Editing an antibody Fv against a Lactococcus LysR regulator

The target is a LysR family transcriptional regulator from Lactococcus: MTHFVIPQIFEQENDATHFGQLIIKSTSSFNALTELKNGYCELALISTSSRPILSADILVKKIFDDEIISVSKKPIESNVTSLIVSKSKMDVYNILEKNNPLFSNLPYTAVESTQDAISNIDINKNSATFISARFLKYFEKDYQYSYTGVKNSIYALYKSNNFHTDEILELIDEMKTHTK

The starting Fv, numbered sequentially along each chain, is: VH: EVQLQESGPSLVKPSQTLSLTCSVTGDSSAGDKLSWIRKFPGNKLEYMGYIDYFGDTYYHPSLKSRISITRDTSKNQHYLQLSSVTTEDTATYYCANLWDDYWGEGTLVTVSA VL: DIVLTQSPATLSVTPGDSVSLSCRASQSISYNLHWYQQKSHESPRLLIKYALKLESGIPSRFSGSGSGTDFTLSINSVETEDFGMYFCQQNTRFSITFGGGTKLEIK

The predicted pose of the binder on its target:
């Protein structure tokens, strides 16, 4: 049984169905890195625009580049008064709240997943959420959207002496293939 | 105090490879995502590309066939290589961290026969 | 790619004048437009980020406005240290580009 921590890029089950028997835990990039360092998982996926603190025994492979969009039912400039933020997007929220006029001084509600965030903005029509631009095609007909300029890259982290290295590398290759 | 400093030859002949070094001193995190930008005669800026902390690069499409950006983390140095230069590559070259707003002083490179 | 078009190319003014510099994007970039200043013999420095947000340490005579495709940098009562080049920059839609620049010079 291989223990993987897979944050936000696999919130949809179909992205994970090709990997066989996995124990999958969704958490923040910080917690995923901590669990990898402490030996509680074999593979951690993190999303970062800045440097994490890594030990020398941690190997890194980039999965893909990403850009964040805002999504809402109404035009964001004049109608949005609150944010619904999935746990995987808290770093994005922190960057935007500090820097972007559209999102500064707005209250937020944290939710577990992107799916929960979309369900919330369907009901609370004066709210917005953040998603990956790679999902835009599923929302562009029914939602207003805007590119935020916030970049994320998704990295796979694993220890250099991991007993399951071949399985880990195969899993990484499968993830890269599915993001194309 | 963070400092970025470009170095390399000020004169390069056409068809040769332009090679520049950016040295990062002070807070080494200023090199975690480092860009190269050039300013042409006539004051136009062109974004060339970046390298991130993990060594992954982005290159502007117009330069993609000729550009290489690399780094040496042990020396806190970043390197730009631009192959097959012409006189149109004459510019002042900057290394910069656009995200934290740190810029080098720039170095003029003239491409001339 | 997203093209940023700055106008005018050159703006000649007397200290004390108020001025506006234009940047137009080839497609909407929301508020993802940033303004840089480059004085003679200096490196560029960030003035305004996200179209409207004044960077720490920048004098309040500088302000930004606009969104979408049309953006303005305003300088209220130009001072002698303000002369130089001004660039807009965007980093969105998987693209990183600079505008062609506006030279602010003494009349």
């Amino acid at each position: 049984m291989t223990h993987f921590v897979i944050p936000q890029i696999f919130e949809q089950e179909n992205d994970a169905t090709h990997f066989g028997q996995l124990i999958i835990k969704s958490t923040s990039s910080f917690n995923a890195l901590t669990e990898l360092k402490n030996g509680y998982c074999e593979l951690a996926l993190i999303s970062t625009s800045s440097r994490p603190i890594l030990s020398a025994d941690i190997l890194v492979k980039k999965i893909f580049d990403d850009e964040i969009i805002s999504v809402s039912k109404k035009p964001i400039e004049s109608n949005v008064t609150s944010l619904i933020v999935s746990k995987s997007k808290m770093d994005v929220y922190n960057i935007l709240e500090k820097n972007n006029p559209l999102f500064s001084n707005l209250p937020y509600t944290a939710v577990e997943s992107t799916q929960d965030a979309i369900s919330n903005i369907d009901i609370n029509k004066n709210s917005a959420t953040f998603i990956s631009a790679r999902f835009l095609k599923y929302f562009e007909k029914d939602y207003q959207y805007s590119y935020t300029g916030v970049k994320n890259s998704i990295y796979a982290l694993y220890k250099s002496n991991n007993f399951h290295t071949d399985e880990i590398l195969e899993l990484i290759d499968e993830m890269k293939t599915h993001t194309k | 105090e963070v400092q970025l400093q470009e170095s390399g030859p000020s004169l390069v002949k056409p068809s040769q490879t332009l090679s520049l070094t950016c040295s990062v001193t002070g807070d080494s995190s200023a090199g975690d995502k480092l860009s190269w930008i050039r300013k042409f005669p006539g004051n136009k800026l062109e974004y060339m590309g970046y390298i991130d902390y993990f060594g992954d690069t982005y290159y502007h499409p117009s330069l993609k066939s000729r550009i290489s950006i690399t780094r040496d983390t042990s020396k806190n140095q970043h390197y730009l290589q631009l192959s097959s230069v012409t006189t149109e590559d004459t510019a002042t070259y900057y290394c910069a961290n656009l995200w934290d707003d740190y810029w080098g002083e720039g170095t003029l490179v003239t491409v001339s026969a | 790619d997203i093209v940023l078009t700055q106008s005018p190319a050159t703006l000649s003014v007397t200290p004390g004048d108020s001025v506006s510099l234009s940047c137009r994007a080839s497609q909407s970039i929301s508020y993802n437009l940033h303004w840089y200043q480059q004085k003679s013999h200096e490196s560029p420095r960030l003035l305004i980020k996200y179209a409207l947000k004044l960077e720490s340490g920048i004098p309040s005579r500088f302000s930004g406005s606009g969104s979408g495709t049309d953006f303005t940098l305003s300088i209220n009562s130009v001072e002698t240290e303000d002369f130089g080049m001004y660039f807009c920059q965007q980093n969105t839609r998987f693209s990183i580009t600079f505008g062609g620049g506006t030279k602010l010079e003494i009349k």

All structures and binding outcomes here are computed predictions, not measurements.

After heavy-chain Lys33Arg/Phe54Asp/Tyr58Ser, does predicted binding go down? Yes, it does, so the starting design remains the parent sequence. Heavy-chain Phe54, in CDR-H2, rests against target Thr48, Pro52, Leu54, Val60 and Tyr155, whereas aspartate only grazes target Lys62. Heavy-chain Arg33 gains a hydrogen bond to target Ser153, but heavy-chain Asp52 trades its bond to target Tyr155 for a salt bridge with Lys62, close to the like-charged Asp65. Losing a ring from a largely hydrophobic patch is a plausible cause, though the edits are not separated.

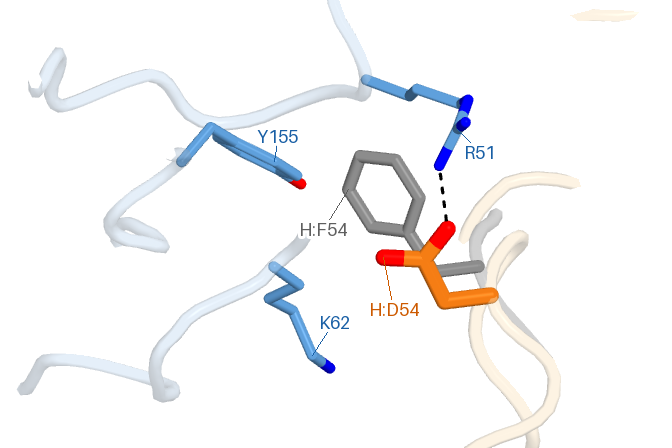
Heavy-chain Phe54Asp, overlaid on the new pose near target Arg51, Lys62 and Tyr155, with the old side chain gray, the new orange and the target blue. Only one of the repeated predictions is pictured each time, with dashes for its possible hydrogen bonds; some don't hold up in repeat predictions, and the text doesn't count them.

What is the verdict on light-chain Lys53Phe? Strongly detrimental to predicted binding. This CDR-L2 lysine only brushes target Lys98 and Asn99, yet the variant cannot be placed reliably on the target. Such light contacts hardly explain the loss, although an aromatic ring may suit those polar neighbours poorly.

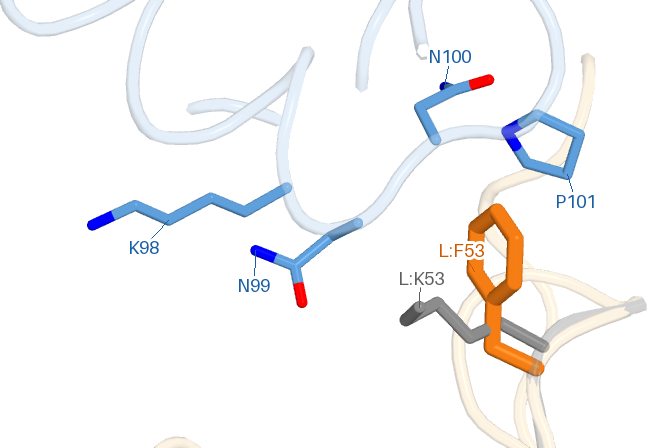
Light-chain Lys53Phe, overlaid on the parent pose beside target Lys98, Asn99, Asn100 and Pro101.

Does heavy-chain Phe54Thr with light-chain Asn91Tyr/Thr92Ser help, hurt or do nothing? It hurts predicted binding badly, and no dependable complex emerges. Threonine is probably too small to cover the patch under heavy-chain Phe54. In CDR-L3, the edits also put a bulky ring where Asn91 skims target Glu67, Gly149 and Lys151, and trim a residue that hydrogen-bonds to Glu67. Any of these could contribute.

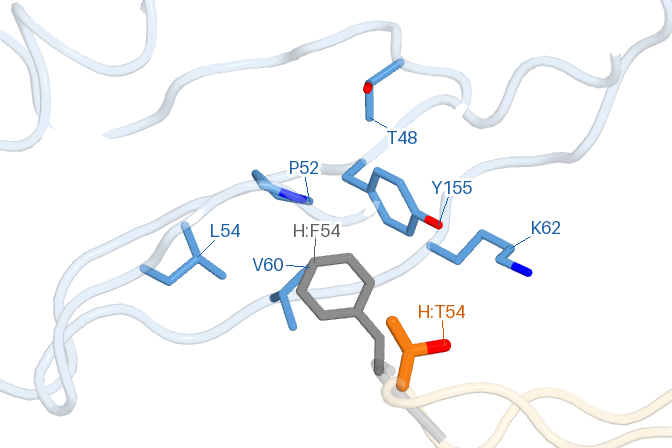
Heavy-chain Phe54Thr with target Thr48, Pro52, Leu54, Val60 and Tyr155.

Heavy-chain Asp52Met/Tyr53Arg with light-chain Ser95Asp: keep or toss? Toss, because modelled binding is far worse and the pose uncertain. In the parent sequence, heavy-chain Asp52 hydrogen-bonds to target Tyr155, while heavy-chain Tyr53 bonds to target Arg51 and lies against it and Pro52. Methionine is a poor hydrogen-bond partner, and arginine would bring positive charge towards Arg51, so both are suspects. Light-chain Ser95 only grazes target Lys151.

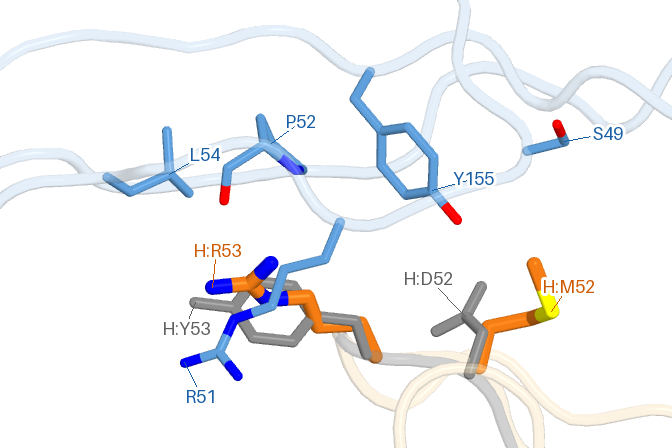
Heavy-chain Asp52Met/Tyr53Arg, overlaid on the parent pose near target Arg51, Pro52 and Tyr155.

How would you characterise the outcome of heavy-chain Asp56Ala? Predicted binding is severely impaired, with no trustworthy pose. This CDR-H2 aspartate lies against target Lys62. Because the edit comes alone, it suggests that a negative charge beside that lysine is valuable.

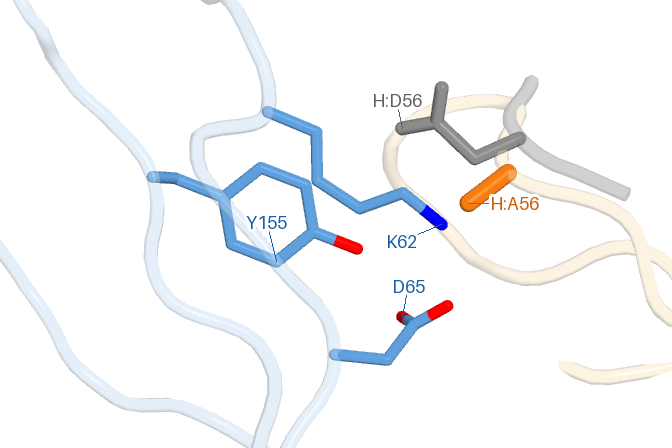
Heavy-chain Asp56Ala, overlaid on the parent pose near target Lys62, Asp65 and Tyr155.

Which way does predicted binding move with heavy-chain Ser29Ile/Phe54Asp and light-chain Ser95Pro? Sharply downward, and the Fv finds no convincing placement. Neither serine has much contact to lose. As in the first round, a charge replaces the ring covering target Pro52, Leu54 and Val60, which is a likely liability, though proline might also distort CDR-L3.

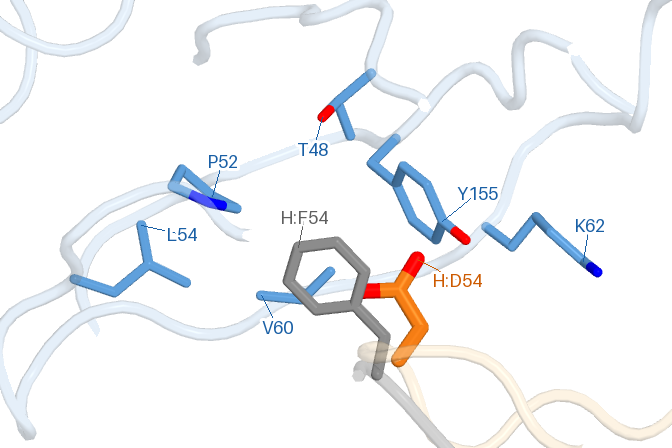
Heavy-chain Phe54Asp, overlaid on the parent pose among target Pro52, Leu54, Val60 and Tyr155.

Does predicted binding fall after heavy-chain Asp56Arg with light-chain Asn32Leu/Arg93Asn? Yes, steeply, and the bound arrangement becomes unclear. The heavy-chain edit reverses the charge beside target Lys62. Leucine cannot reproduce the hydrogen bond from light-chain Asn32 to the backbone of target Tyr147, and asparagine may be too short to lean on that tyrosine as light-chain Arg93 does. The blame cannot be divided here.

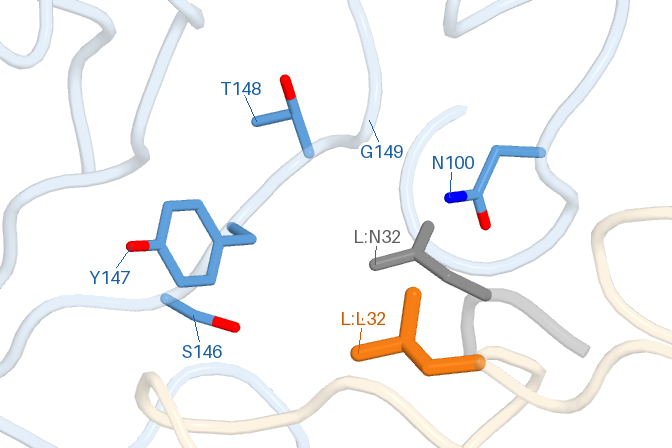
Light-chain Asn32Leu near target Asn100, Tyr147, Thr148 and Gly149.

And the verdict on light-chain Ser95Leu? Highly beneficial to predicted binding, and this variant becomes the parent sequence. The CDR-L3 serine brushes target Lys151, but leucine makes no lasting contact, so its own contacts do not explain the gain.

The changes lie elsewhere. Heavy-chain Tyr53 now meets target Ser50, light-chain Arg93 rests on target Glu67, and light-chain Asn32 shifts its hydrogen bond from the backbone of target Tyr147 to that of Thr148. Light-chain Lys49 and Thr92 lose their bonds to target Asn99 and Glu67, respectively. Leucine may act indirectly, by adjusting how the loops sit.

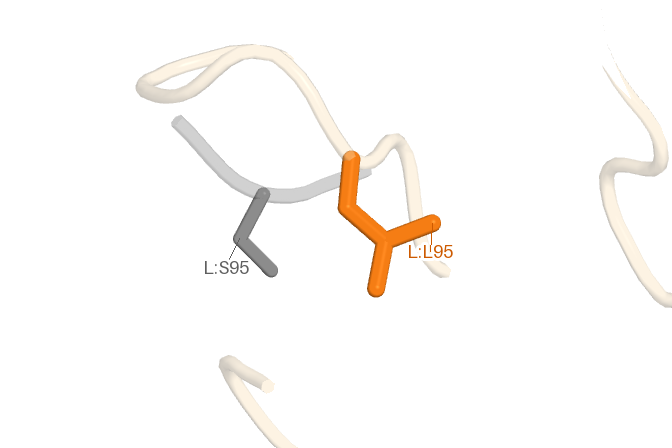
Light-chain Ser95Leu, with no target residue close enough to draw.

How would you rate heavy-chain Ser29Ile/Lys33Arg with light-chain Leu52Ile: helpful, harmful or neutral? Helpful, by prediction, and all three edits join the parent sequence. In CDR-H1, position 29 still has no stable contact, while Arg33 just reaches target Thr48 and Ser49. Light-chain position 52 touches target Pro101 before and after, but neighbouring Lys53 gains a hydrogen bond to the backbone of target Asn99. That bond may contribute, though no single edit can take the credit.

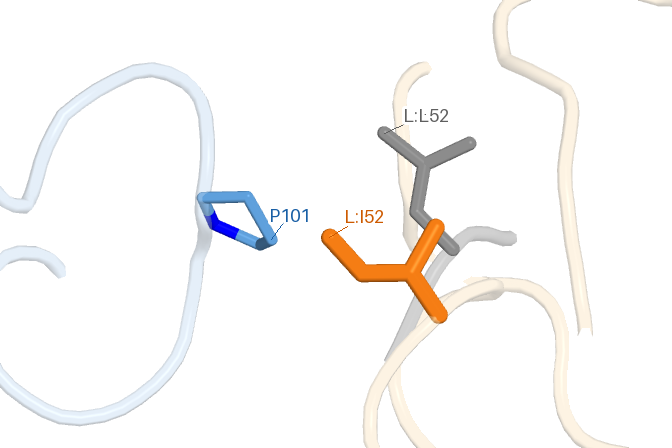
Light-chain Leu52Ile beside target Pro101.

Would you keep or toss heavy-chain Tyr53Trp with light-chain Tyr31Phe/Arg93Phe? Toss, as computed binding worsens greatly and no reliable pose remains. Tryptophan may crowd the place that heavy-chain Tyr53 occupies against target Thr48, Ser50, Arg51 and Pro52. Light-chain Arg93 now forms a salt bridge with target Glu67, which phenylalanine cannot supply. Light-chain Tyr31, lying on target Pro101 and Leu102, also loses its hydroxyl.

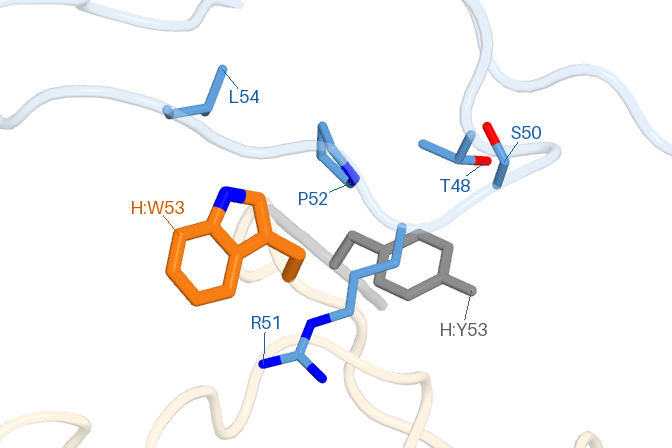
Heavy-chain Tyr53Trp, overlaid on the parent pose near target Thr48, Ser50, Arg51 and Pro52.

How should we describe the effect of light-chain Asn91Pro? Predicted binding is greatly impaired. Asn91 makes a backbone hydrogen bond to target Lys151, whereas proline merely skims target Gly149 and Lys151. Farther away, light-chain Lys53 loses its hold on target Asn99 and Pro101. New bonds, including one from heavy-chain Tyr58 to target Asp65, do not compensate. Proline's constrained backbone perhaps reshapes CDR-L3 and shifts the wider interface.

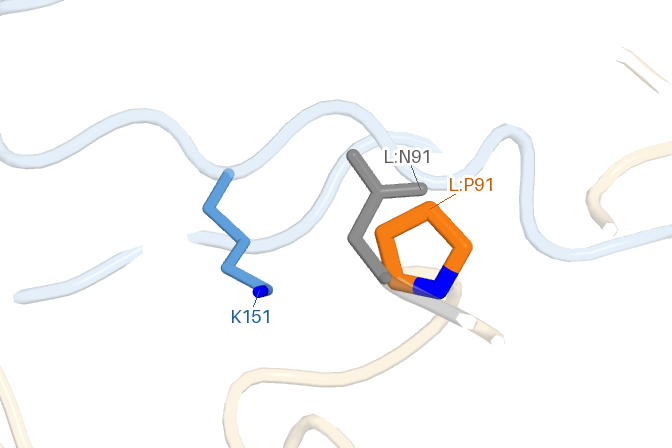
Light-chain Asn91Pro beside target Lys151.

In which direction does light-chain Tyr31Ala/Ile52Met/Phe94Met take modelled binding? Far downward. Alanine still touches target Pro101 but no longer covers Leu102. The methionines keep their predecessors' partners, target Pro101 for Met52 and target Asp65, Glu67 and Lys151 for Met94. Although heavy-chain Tyr58 gains hydrogen bonds, heavy-chain Tyr53 leaves target Pro52, Phe54 leaves target Ile46, and Asp56 loses its salt bridge with target Lys62. The cost may therefore arise partly in the unedited chain.

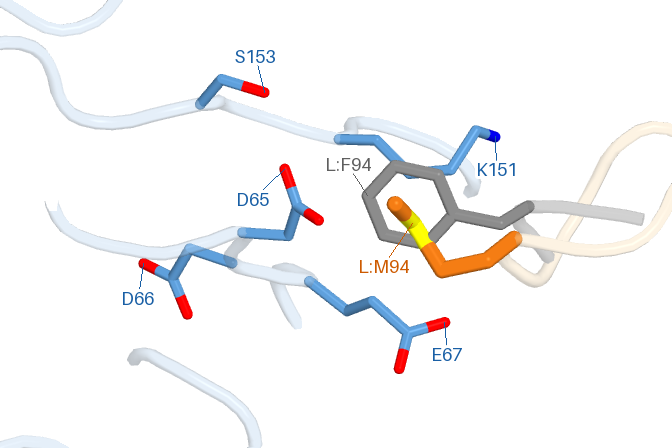
Light-chain Phe94Met among target Asp65, Asp66, Glu67 and Lys151.

Is binding expected to drop after heavy-chain Phe54Tyr with light-chain Ile52Leu/Thr92Ser? Yes, it is. Heavy-chain Phe54 nestles among target Ile46, Thr48, Pro52, Leu54, Val60 and Tyr155, but tyrosine keeps no stable contact, and the salt bridge to target Lys62 disappears. Even a hydroxyl may be unwelcome in this patch. However, light-chain Ser92 also has less contact with target Tyr147 than threonine does, and light-chain Lys53 loses its bond to target Asn99, so the cause remains open.

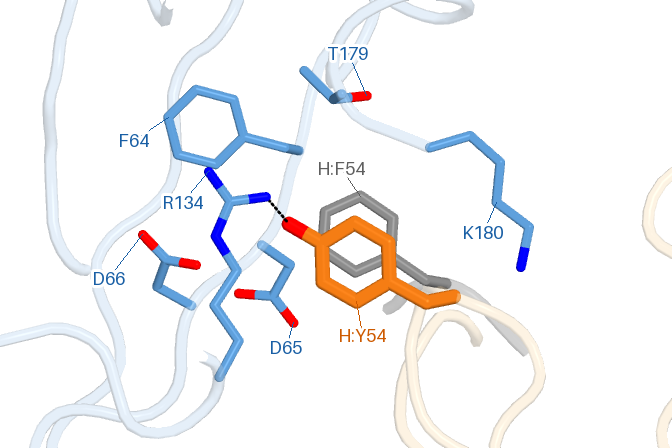
Heavy-chain Phe54Tyr, overlaid on the new pose near target Phe64, Asp65, Asp66 and Arg134.

What verdict does heavy-chain Tyr53Phe with light-chain Tyr31Met/Thr92Arg receive? Very detrimental to predicted binding, with no credible pose to inspect. The edits remove a hydroxyl near target Arg51, replace the ring over target Pro101 and Leu102, and put a long, charged side chain where threonine meets target Tyr147. Disturbed packing is a reasonable guess, but this round cannot locate it.

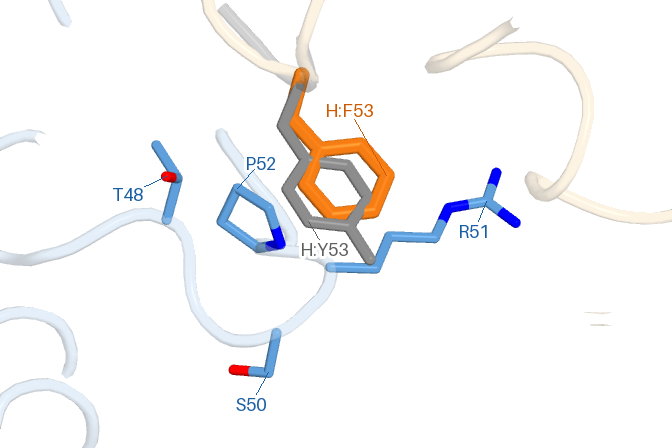
Heavy-chain Tyr53Phe, overlaid on the parent pose near target Thr48, Ser50, Arg51 and Pro52.

Does light-chain Lys53Gln help, hurt or leave things level? It hurts predicted binding greatly and leaves the pose in doubt. In the parent sequence, this lysine hydrogen-bonds to the backbones of target Lys98 and Asn99 and lies along Pro101. Since polar glutamine and aromatic phenylalanine both fail as lone edits, lysine's charge or reach probably matters.

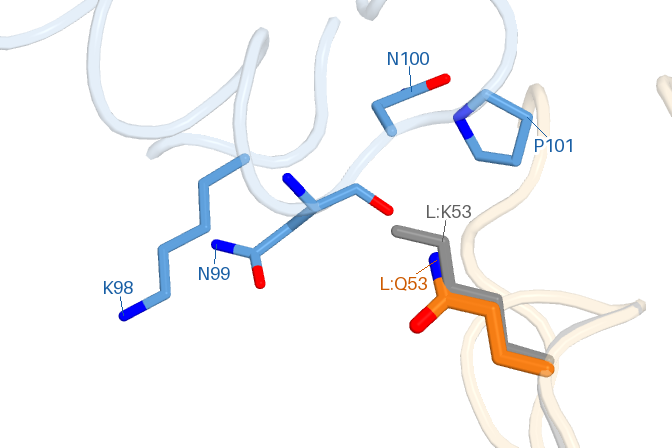
Light-chain Lys53Gln, overlaid on the parent pose beside target Lys98, Asn99, Asn100 and Pro101.

The best design carries heavy-chain Ser29Ile/Lys33Arg and light-chain Leu52Ile/Ser95Leu. It has a confidently modelled interface and is predicted to bind far better than the start: VH: EVQLQESGPSLVKPSQTLSLTCSVTGDSIAGDRLSWIRKFPGNKLEYMGYIDYFGDTYYHPSLKSRISITRDTSKNQHYLQLSSVTTEDTATYYCANLWDDYWGEGTLVTVSA VL: DIVLTQSPATLSVTPGDSVSLSCRASQSISYNLHWYQQKSHESPRLLIKYAIKLESGIPSRFSGSGSGTDFTLSINSVETEDFGMYFCQQNTRFLITFGGGTKLEIK

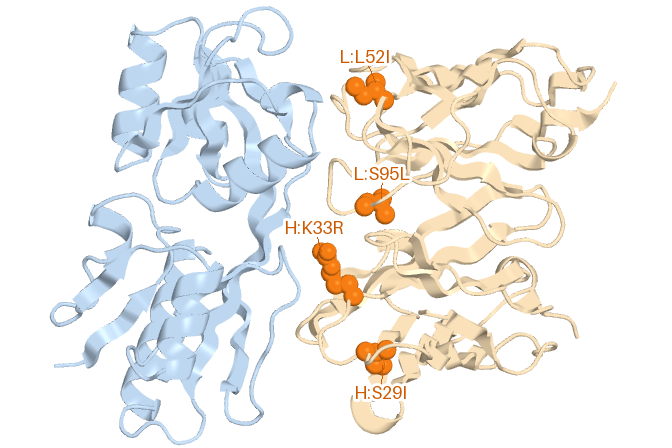
The final complex, with the target pale blue, the binder pale orange and the changed side chains as orange spheres.

What, then, does this target want? On the heavy chain, the predictions favor Phe54 on the hydrophobic patch around target Leu54 and Val60, and Tyr53 against target Arg51 and Pro52. Around these rings they favor aspartates at heavy-chain positions 32, 52 and 56, facing target Arg51, Tyr155 and Lys62, respectively.

On the light chain, they favor Tyr31 and Ile52 over target Pro101, with Lys53 and Asn32 bonding to the target backbone. In CDR-L3, they favor Asn91 by target Lys151, Thr92 on target Tyr147, and positive Arg93 and aromatic Phe94 at target Glu67. Leucine is preferred at light-chain position 95 despite making no lasting contact.

The clearest things to avoid, each predicted from a lone edit, are removing the charge of heavy-chain Asp56 or light-chain Lys53 and placing proline at light-chain position 91. Smaller or more polar replacements for heavy-chain Phe54 also look unfavorable, though that evidence comes only from combined edits.